# Editing a nanobody against 7,8-dihydroneopterin aldolase

The target is 7,8-dihydroneopterin aldolase from Prochlorococcus, an enzyme of folate biosynthesis.

Target sequence: METFLKIENIKLWARVGVLDEERELGQLFILDIFLWTDFENCTVNDDIKKTVDYSKLVQILKDQSKKIYCFTIEKYSNSILEIIDKEFKLSKIKIILTKCNPPITGFDGKVSIERILENN

Starting nanobody (VHH): EVQLVESGGGLVQPGGSLTLSCAASGFPVSRAIMAWYRQAPGKKRELVAGIYRKDLTYYMDSVKGRFTISRDNAKNSVYLQMNSLRAEDTAVYYCAAMTYVSGGYRAYWGQGTLVTVSS

A model of the two together, with the target as the first chain:
């Protein structure tokens, strides 16, 4: 059985985009995070110190979103992965980072990047 | 011509309320990203609240529960209702928009309206 912790719908306002206007005003990104962690210690021992502190993680990512300044969603997503990997050193991490209102003429959809990091 | 005109700033006591208004012309607010920013003296300009298509909203943490952003598409206006005001809310408040005009996306800023919270 493959088990992961999911943290969904993290709202991040970040100055990321190829347009000067996107970096000037910033825009809303939605982040979803999937963490493969050792649930055996939590399910057997109910040990809070052995689980992921997701409230701390969310705050770190919100703080980082205020500082990030870059052109591409790819670079932003990599910075997010680096933070998560540094904080937890998990065997597998997946994120989905969505630009909610991309400035593309005639397009009312979203642009997302999915990143998977596996530590072997 | 695109214009953003803020109004409603002023002097208020701590705990008081103000409503800021931003009248937009030259584009429909319903199709734009609209936001309020503020800048206190000697500080960087910071996002306060934003409103997107389909009324998706975002607030900075320090104003959640106290401030409400809204828009009225018929009046082509955006509002910031500010309740439980604190001294640290003292700043010039700017209305801003990113919208498609004349073949490209452009950012627009109002001139700002001063909010002073002081006893």
């Amino acid at each position: 059985m493959e088990t992961f912790l999911k943290i969904e719908n993290i709202k991040l306002w970040a100055r990321v985009g190829v347009l000067d206007e996107e970096r000037e005003l910033g825009q809303l990104f939605i982040l979803d995070i999937f963490l493969w962690t050792d649930f055996e210690n939590c399910t057997v021992n109910d040990d809070i110190k052995k689980t992921v502190d997701y409230s701390k993680l969310v705050q770190i990512l919100k703080d980082q979103s205020k500082k990030i300044y870059c052109f591409t969603i790819e670079k932003y997503s990599n910075s997010i992965l680096e933070i998560i990997d540094k904080e937890f050193k998990l065997s597998k991490i997946k994120i989905i980072l969505t630009k909610c209102n991309p400035p593309i003429t005639g397009f009312d959809g979203k642009v997302s990047i999915e990143r998977i990091l596996e530590n072997n | 011509e695109v214009q953003l005109v803020e109004s409603g700033g002023g002097l208020v006591q701590p705990g008081g309320s103000l409503t800021l208004s931003c009248a937009a012309s030259g584009f429909p607010v319903s199709r734009a990203i609209m936001a309020w920013y503020r800048q206190a003296p000697g500080k960087k300009r910071e996002l306060v609240a934003g409103i997107y298509r389909k009324d998706l909203t975002y607030y900075m943490d320090s104003v959640k529960g106290r401030f409400t952003i809204s828009r009225d598409n018929a009046k082509n206006s955006v509002y910031l209702q500010m309740n439980s005001l604190r001294a640290e809310d003292t700043a010039v408040y700017y209305c801003a928009a990113m919208t498609y005009v004349s073949g490209g996306y452009r950012a627009y800023w109002g001139q700002g309206t001063l909010v002073t919270v002081s006893s």

The site on the target includes strand residues K11, W13, Q27 and L28, helix residues E21, E24 and L25, and loop residues L19, N101 to T105, F107 and D108. Numbering runs sequentially along each chain, without an antibody scheme.

All structures and outcomes here are computed, and none has been checked by experiment. Each step is compared with the template, the best design so far.

## Step 1: Y105I

Does Y105I in CDR3 make the binder stick better?

Prediction: No, binding stays roughly where it was. Isoleucine keeps the tyrosine's contacts with target L19 and P103 and loses I104, which seems dispensable. The template is unchanged.

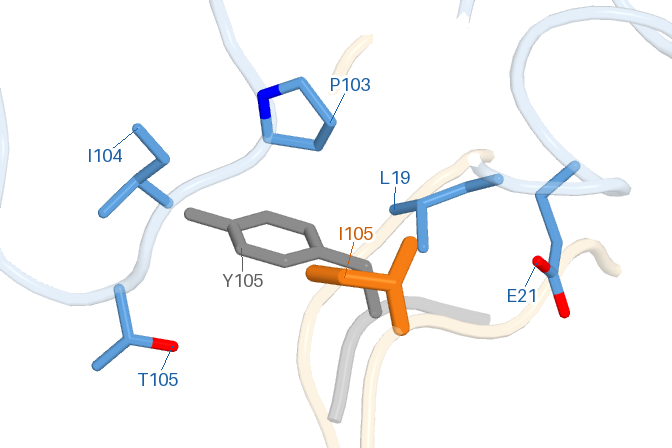
Y105I beside target L19, P103 and I104, with the old side chain gray, the new one orange and target residues blue. The close-ups each come from a single predicted structure, whose polar contacts are dashed; the description keeps to bonds found in a majority of the models.

## Step 2: Y58R

Is Y58R in CDR2 affinity-enhancing, affinity-reducing or neutral?

Prediction: Strongly affinity-reducing. The tyrosine lies against target K11, W13 and L28, whereas the variant cannot be placed reliably. A positive charge may suit this greasy, lysine-edged patch poorly. The tyrosine stays.

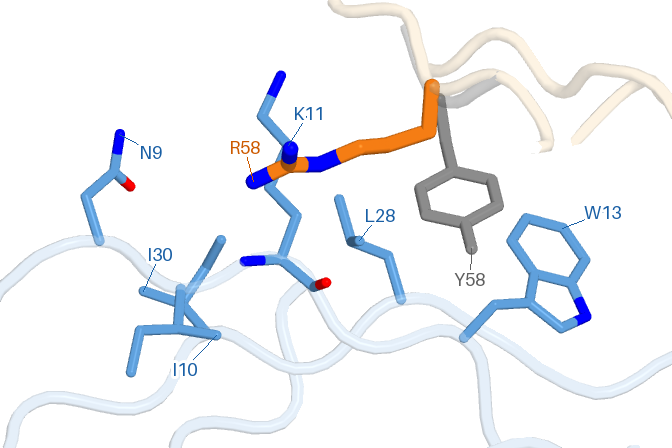
Y58R laid onto the template's pose, near target K11, W13 and L28.

## Step 3: A107V

Any binding penalty from A107V in CDR3?

Prediction: None; it's a bonus. Alanine touches target E21 and L25, and valine also reaches E24, probably filling spare room against the helix. Elsewhere, binder I33 gains target W13 and L25, and binder Y58 gains L12, although binder Y105 stops packing against I104. This variant becomes the template.

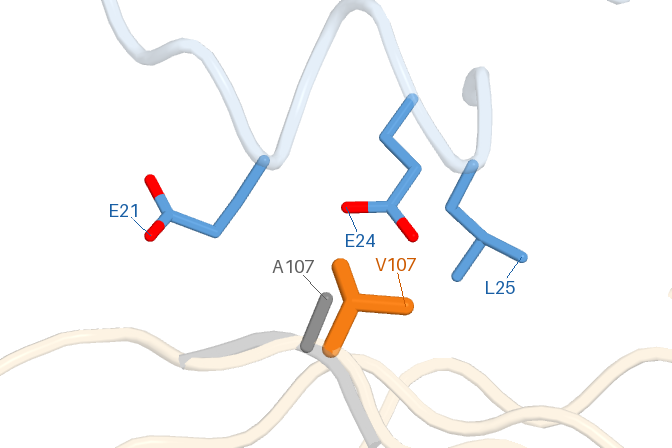
A107V beside target E21, E24 and L25.

## Step 4: G50E, Y100Q and Y105T

Do G50E in CDR2 and Y100Q and Y105T in CDR3 tighten binding?

Prediction: No, they make it far worse, and no dependable pose emerges. In the template, G50 grazes target W13, Y100 rests on target T105, and Y105 meets target L19, P103 and the I104 backbone. Burying a charge or removing the rings could be responsible. All three edits are dropped.

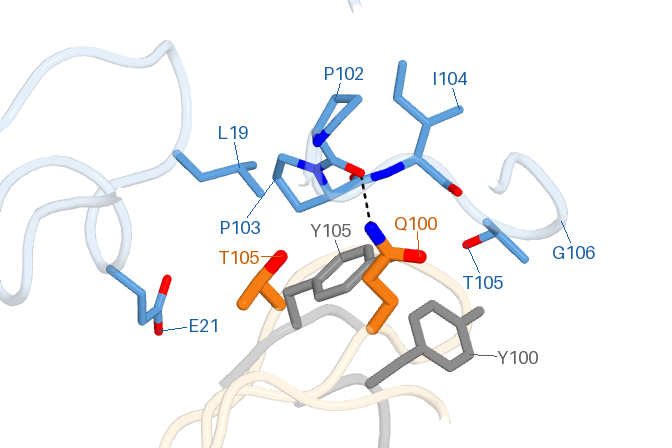
Y105T and Y100Q near target L19, P103, I104 and T105.

## Step 5: Y105W

How would you classify the effect of Y105W on affinity?

Prediction: Neutral. Tryptophan keeps target L19 and P103, adds packing against I104, and moves the hydrogen bond from the backbone of I104 to that of P103. This patch seems to accept various large hydrophobic groups. The template keeps tyrosine.

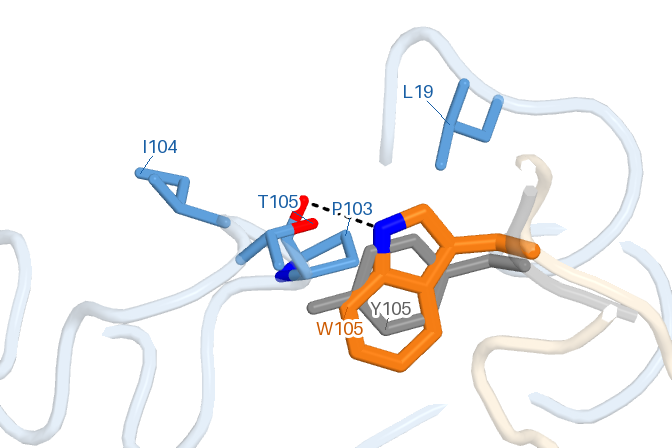
Y105W beside target L19, P103 and I104.

## Step 6: G50L

Does G50L cost any binding?

Prediction: No, and it adds none either. Leucine rests against target W13, which glycine hardly reaches, but binder I33 and A35 lose W13 and binder Y58 loses target L12. These changes may cancel out. Glycine stays.

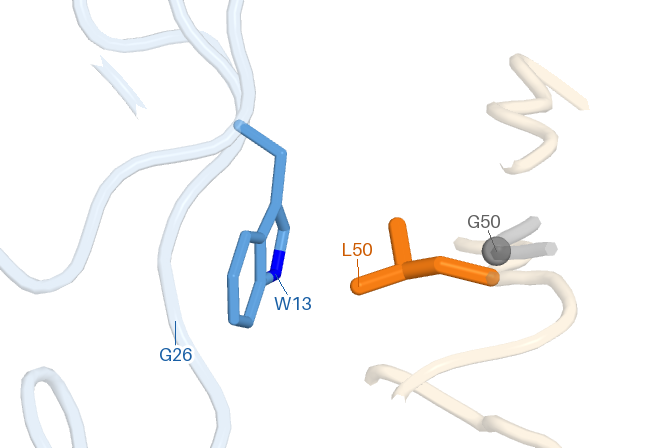
G50L beside target W13 and G26.

## Step 7: A96Y

Does A96Y in CDR3 help the binder hold on?

Prediction: No, binding is much worse. Alanine only brushes target L25, and the tyrosine variant has no trustworthy pose. There is probably too little room for a ring, and the edit is discarded.

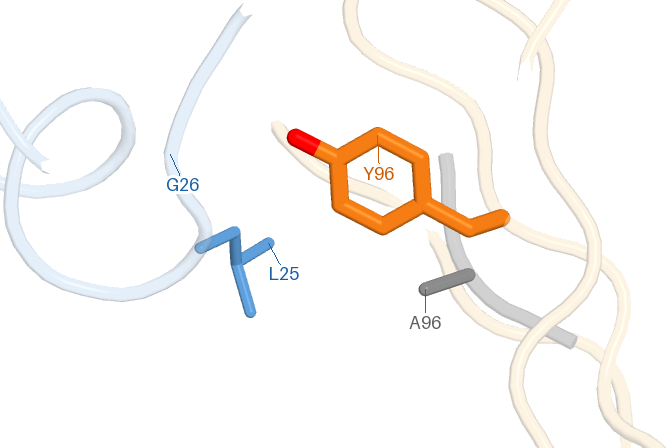
A96Y beside target L25 and G26.

## Step 8: R106S

Does R106S in CDR3 enhance affinity, reduce it or leave it alone?

Prediction: It leaves affinity about the same. Arginine and serine both just skim target E21, so the charge apparently contributes little. The template stands.

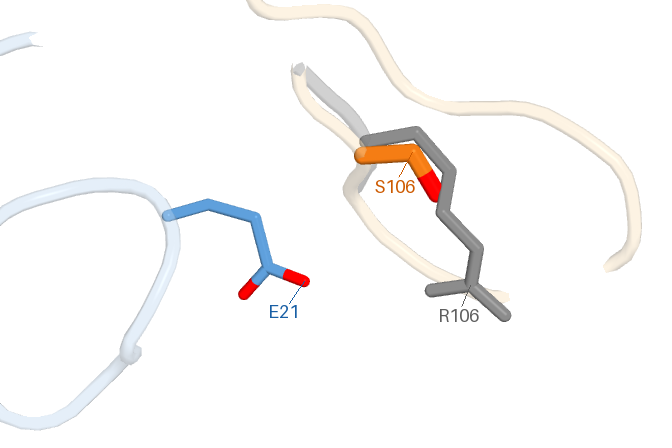
R106S near target E21.

## Step 9: G50D, Y52F and Y100F

Any penalty from combining G50D, Y52F and Y100F?

Prediction: Yes, a large one, and the variant's placement is uncertain. The template's Y52, in CDR2, touches target W13, Q27, L28 and N101 and hydrogen-bonds to the L28 backbone, while its Y100 touches target T105. As in step 4, an acid beside target W13 is a suspect, but the lost hydroxyls could also matter. None is kept.

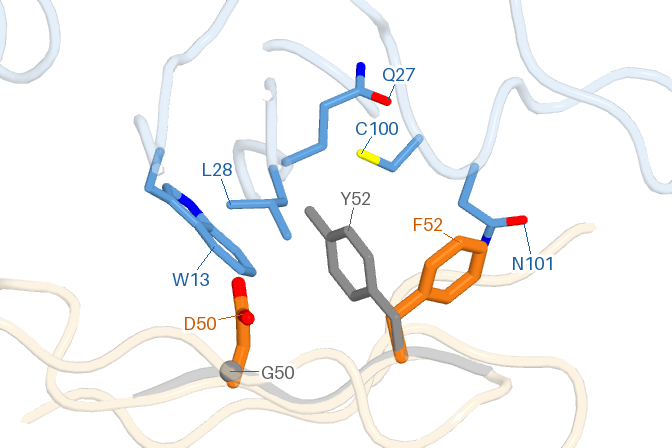
Y52F and G50D laid onto the template's pose, near target W13, Q27, L28 and N101.

## Step 10: K54D

Would K54D in CDR2 improve binding?

Prediction: No, binding hardly moves. Neither side chain has a lasting target contact, which may explain why charge reversal is tolerated. Binder I33 loses target W13 and L25 without evident cost. Lysine stays.

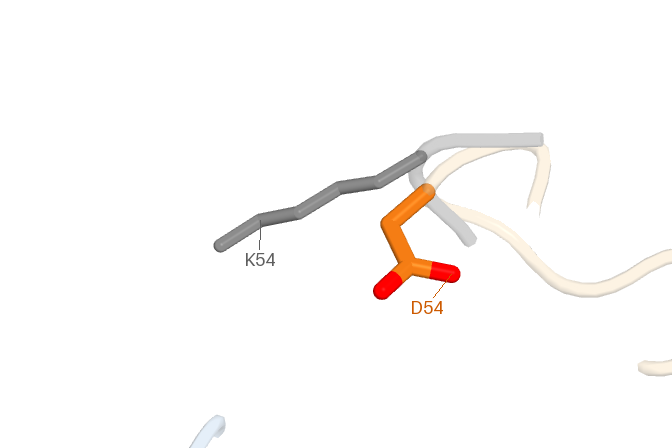
K54D, with no target residue close enough to draw.

## Step 11: Y58F, M98R and Y100F

Is the combination of Y58F, M98R and Y100F affinity-enhancing, affinity-reducing or neutral?

Prediction: Affinity-enhancing. Both phenylalanines keep the contacts of the tyrosines they replace. In CDR3, M98 touches target E21 and E22; arginine keeps E21, leaves E22, and hydrogen-bonds to target Q27 and the N101 backbone. These bonds plausibly help, although M98R is not tested alone. All three edits enter the template.

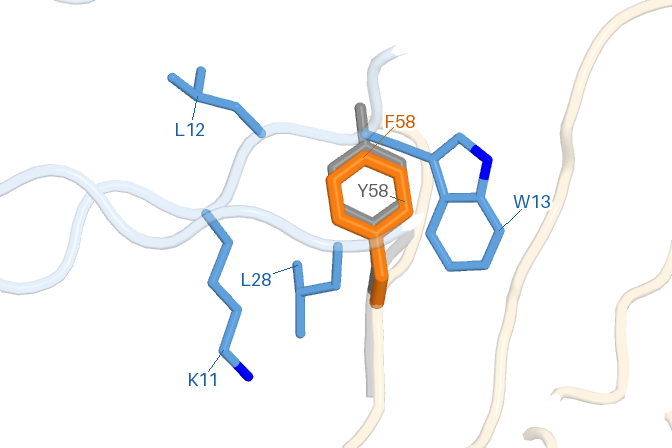
Y58F beside target K11, L12, W13 and L28.

## Step 12: F58Y

Is there a penalty for the reversal F58Y?

Prediction: None, and no bonus either. Both rings cover target K11, L12, W13 and L28. The hydroxyl appears unimportant, which points to the other two edits for the gain in step 11. The template keeps F58.

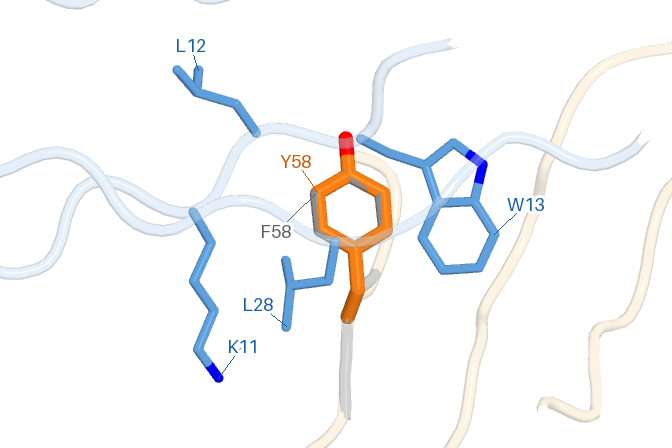
F58Y beside target K11, L12, W13 and L28.

## Step 13: Y52T

Does Y52T make the binder stick better?

Prediction: Yes, it improves binding. In this template the tyrosine touches only target N101, while threonine sits against L28. A compact side chain may fit the strand more comfortably, though that swap does not fully explain the gain. T52 is carried forward.

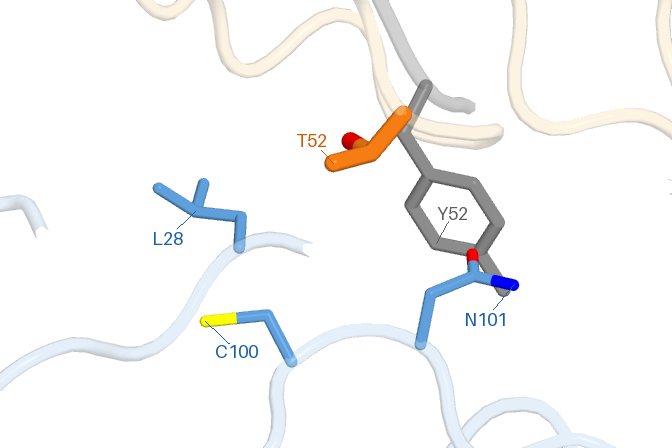
Y52T beside target L28, C100 and N101.

## Step 14: F100S

Where does F100S belong: enhancing, reducing or neutral?

Prediction: Neutral. The ring rests on target T105 and serine finds no steady partner, so this contact seems to be worth little. F100 remains.

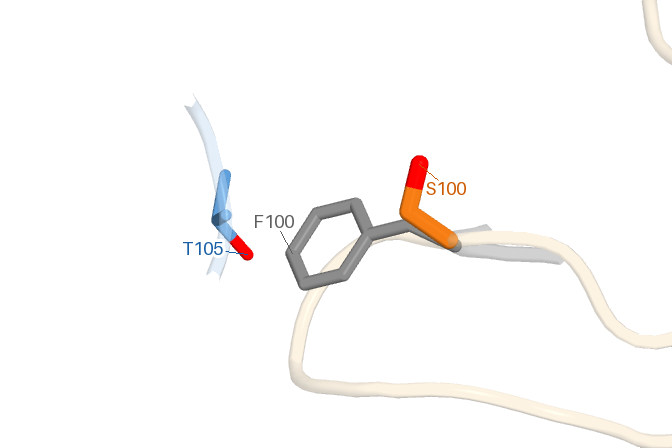
F100S near target T105.

## Step 15: V107Y

Any binding penalty from V107Y?

Prediction: Yes, a penalty. Tyrosine keeps target E21 and E24 but loses L25. Hydrogen bonds also disappear between binder Y105 and the target I104 backbone, and between binder W109 and target E24. The ring is probably too bulky, and valine stays.

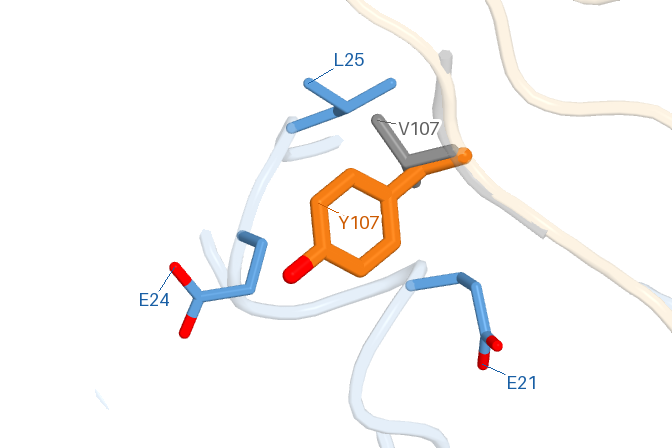
V107Y beside target E21, E24 and L25.

## Step 16: R53H, K54R and F58R

Do the CDR2 edits R53H, K54R and F58R strengthen binding?

Prediction: No, they weaken it. Binder H53 hydrogen-bonds to target N101 but lacks arginine's salt bridge to D108 and bond to the F107 backbone. Binder R54 touches D108, as lysine now does, and adds a bond to its backbone. Binder R58 bonds to the target K11 backbone but loses L12 and L28.

The lost salt bridge and packing may outweigh the gains, which include binder Y37 bonding to target W13 and binder Y105 touching target T105. No single edit can be blamed, and the template stands.

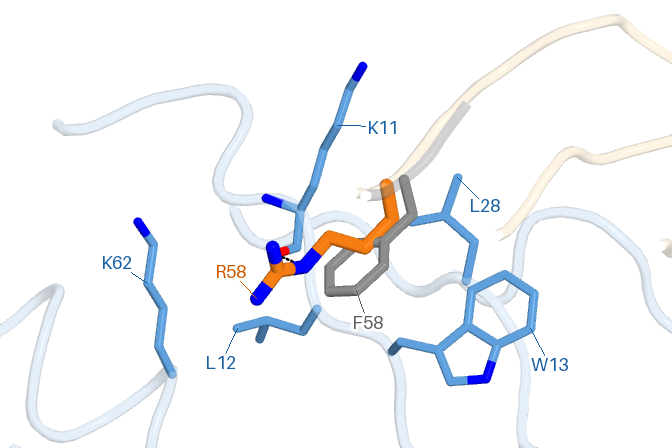
F58R beside target K11, L12, W13, L28 and K62.

## Step 17: T52Y, F58Q and A96W

How would you classify T52Y, F58Q and A96W together?

Prediction: Strongly affinity-reducing, with no reliable pose. The template's T52 touches target L28, its F58 covers the patch around W13, and its A96 skims L25. Earlier steps make each edit suspect, but their shares cannot be separated. All are dropped.

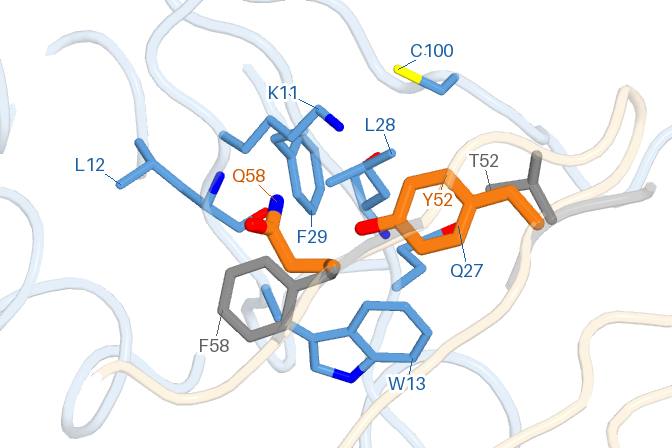
F58Q and T52Y laid onto the template's pose, near target K11, W13, Q27 and L28.

## Step 18: V107D

Does V107D carry a binding penalty?

Prediction: Yes, a heavy one. Aspartate still touches target E21 and L25, but it puts a negative charge near E24, where valine packs, so repulsion is likely. Binder Y105 also loses target L19 and its bond to the I104 backbone. Valine stays.

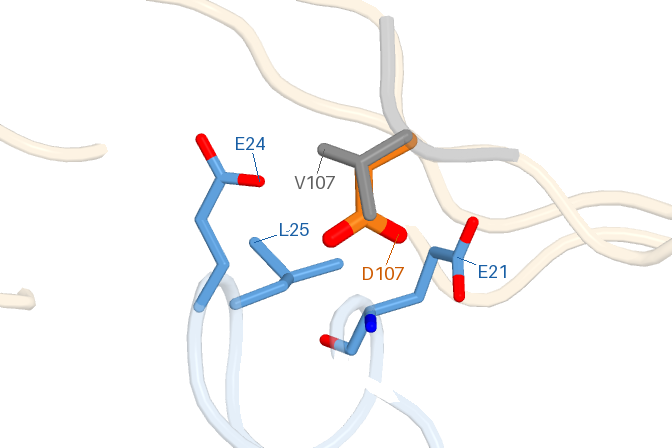
V107D beside target E21, E24 and L25.

## What this target wants

The best design is the template from step 13, carrying Y52T, Y58F, M98R, Y100F and A107V. It is predicted to bind far better than the start, and its interface is modelled with confidence.

Final sequence: EVQLVESGGGLVQPGGSLTLSCAASGFPVSRAIMAWYRQAPGKKRELVAGITRKDLTFYMDSVKGRFTISRDNAKNSVYLQMNSLRAEDTAVYYCAARTFVSGGYRVYWGQGTLVTVSS

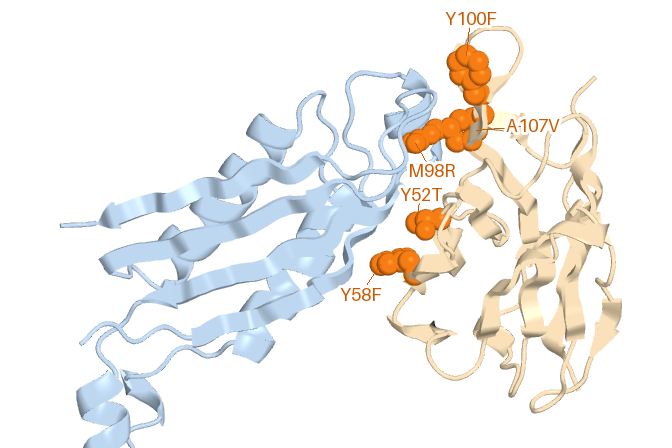
The final complex, with the target pale blue, the binder pale orange and side chains that differ from the start as orange spheres.

The predictions favor an aromatic ring, phenylalanine or tyrosine, at binder position 58 over target W13 and L28, with a compact threonine at 52. Against the target helix, binder position 107 does best with valine, ahead of smaller, bulkier or acidic alternatives. Arginine at 98, bonding to target Q27 and N101, probably helps.

The modelled interface also includes salt bridges from binder R53 and D61 to target D108 and K62, respectively. In the framework, Y37 and W109 lie against target L25, and L47 against W13. None of these is tested alone.

Binder position 105 accepts several large hydrophobic side chains, and 54, 100 and 106 tolerate the single edits tried. The predictions argue against bulk at 96, arginine at 58, and a large ring or acid at 107. Less certainly, they also disfavor an acid at 50.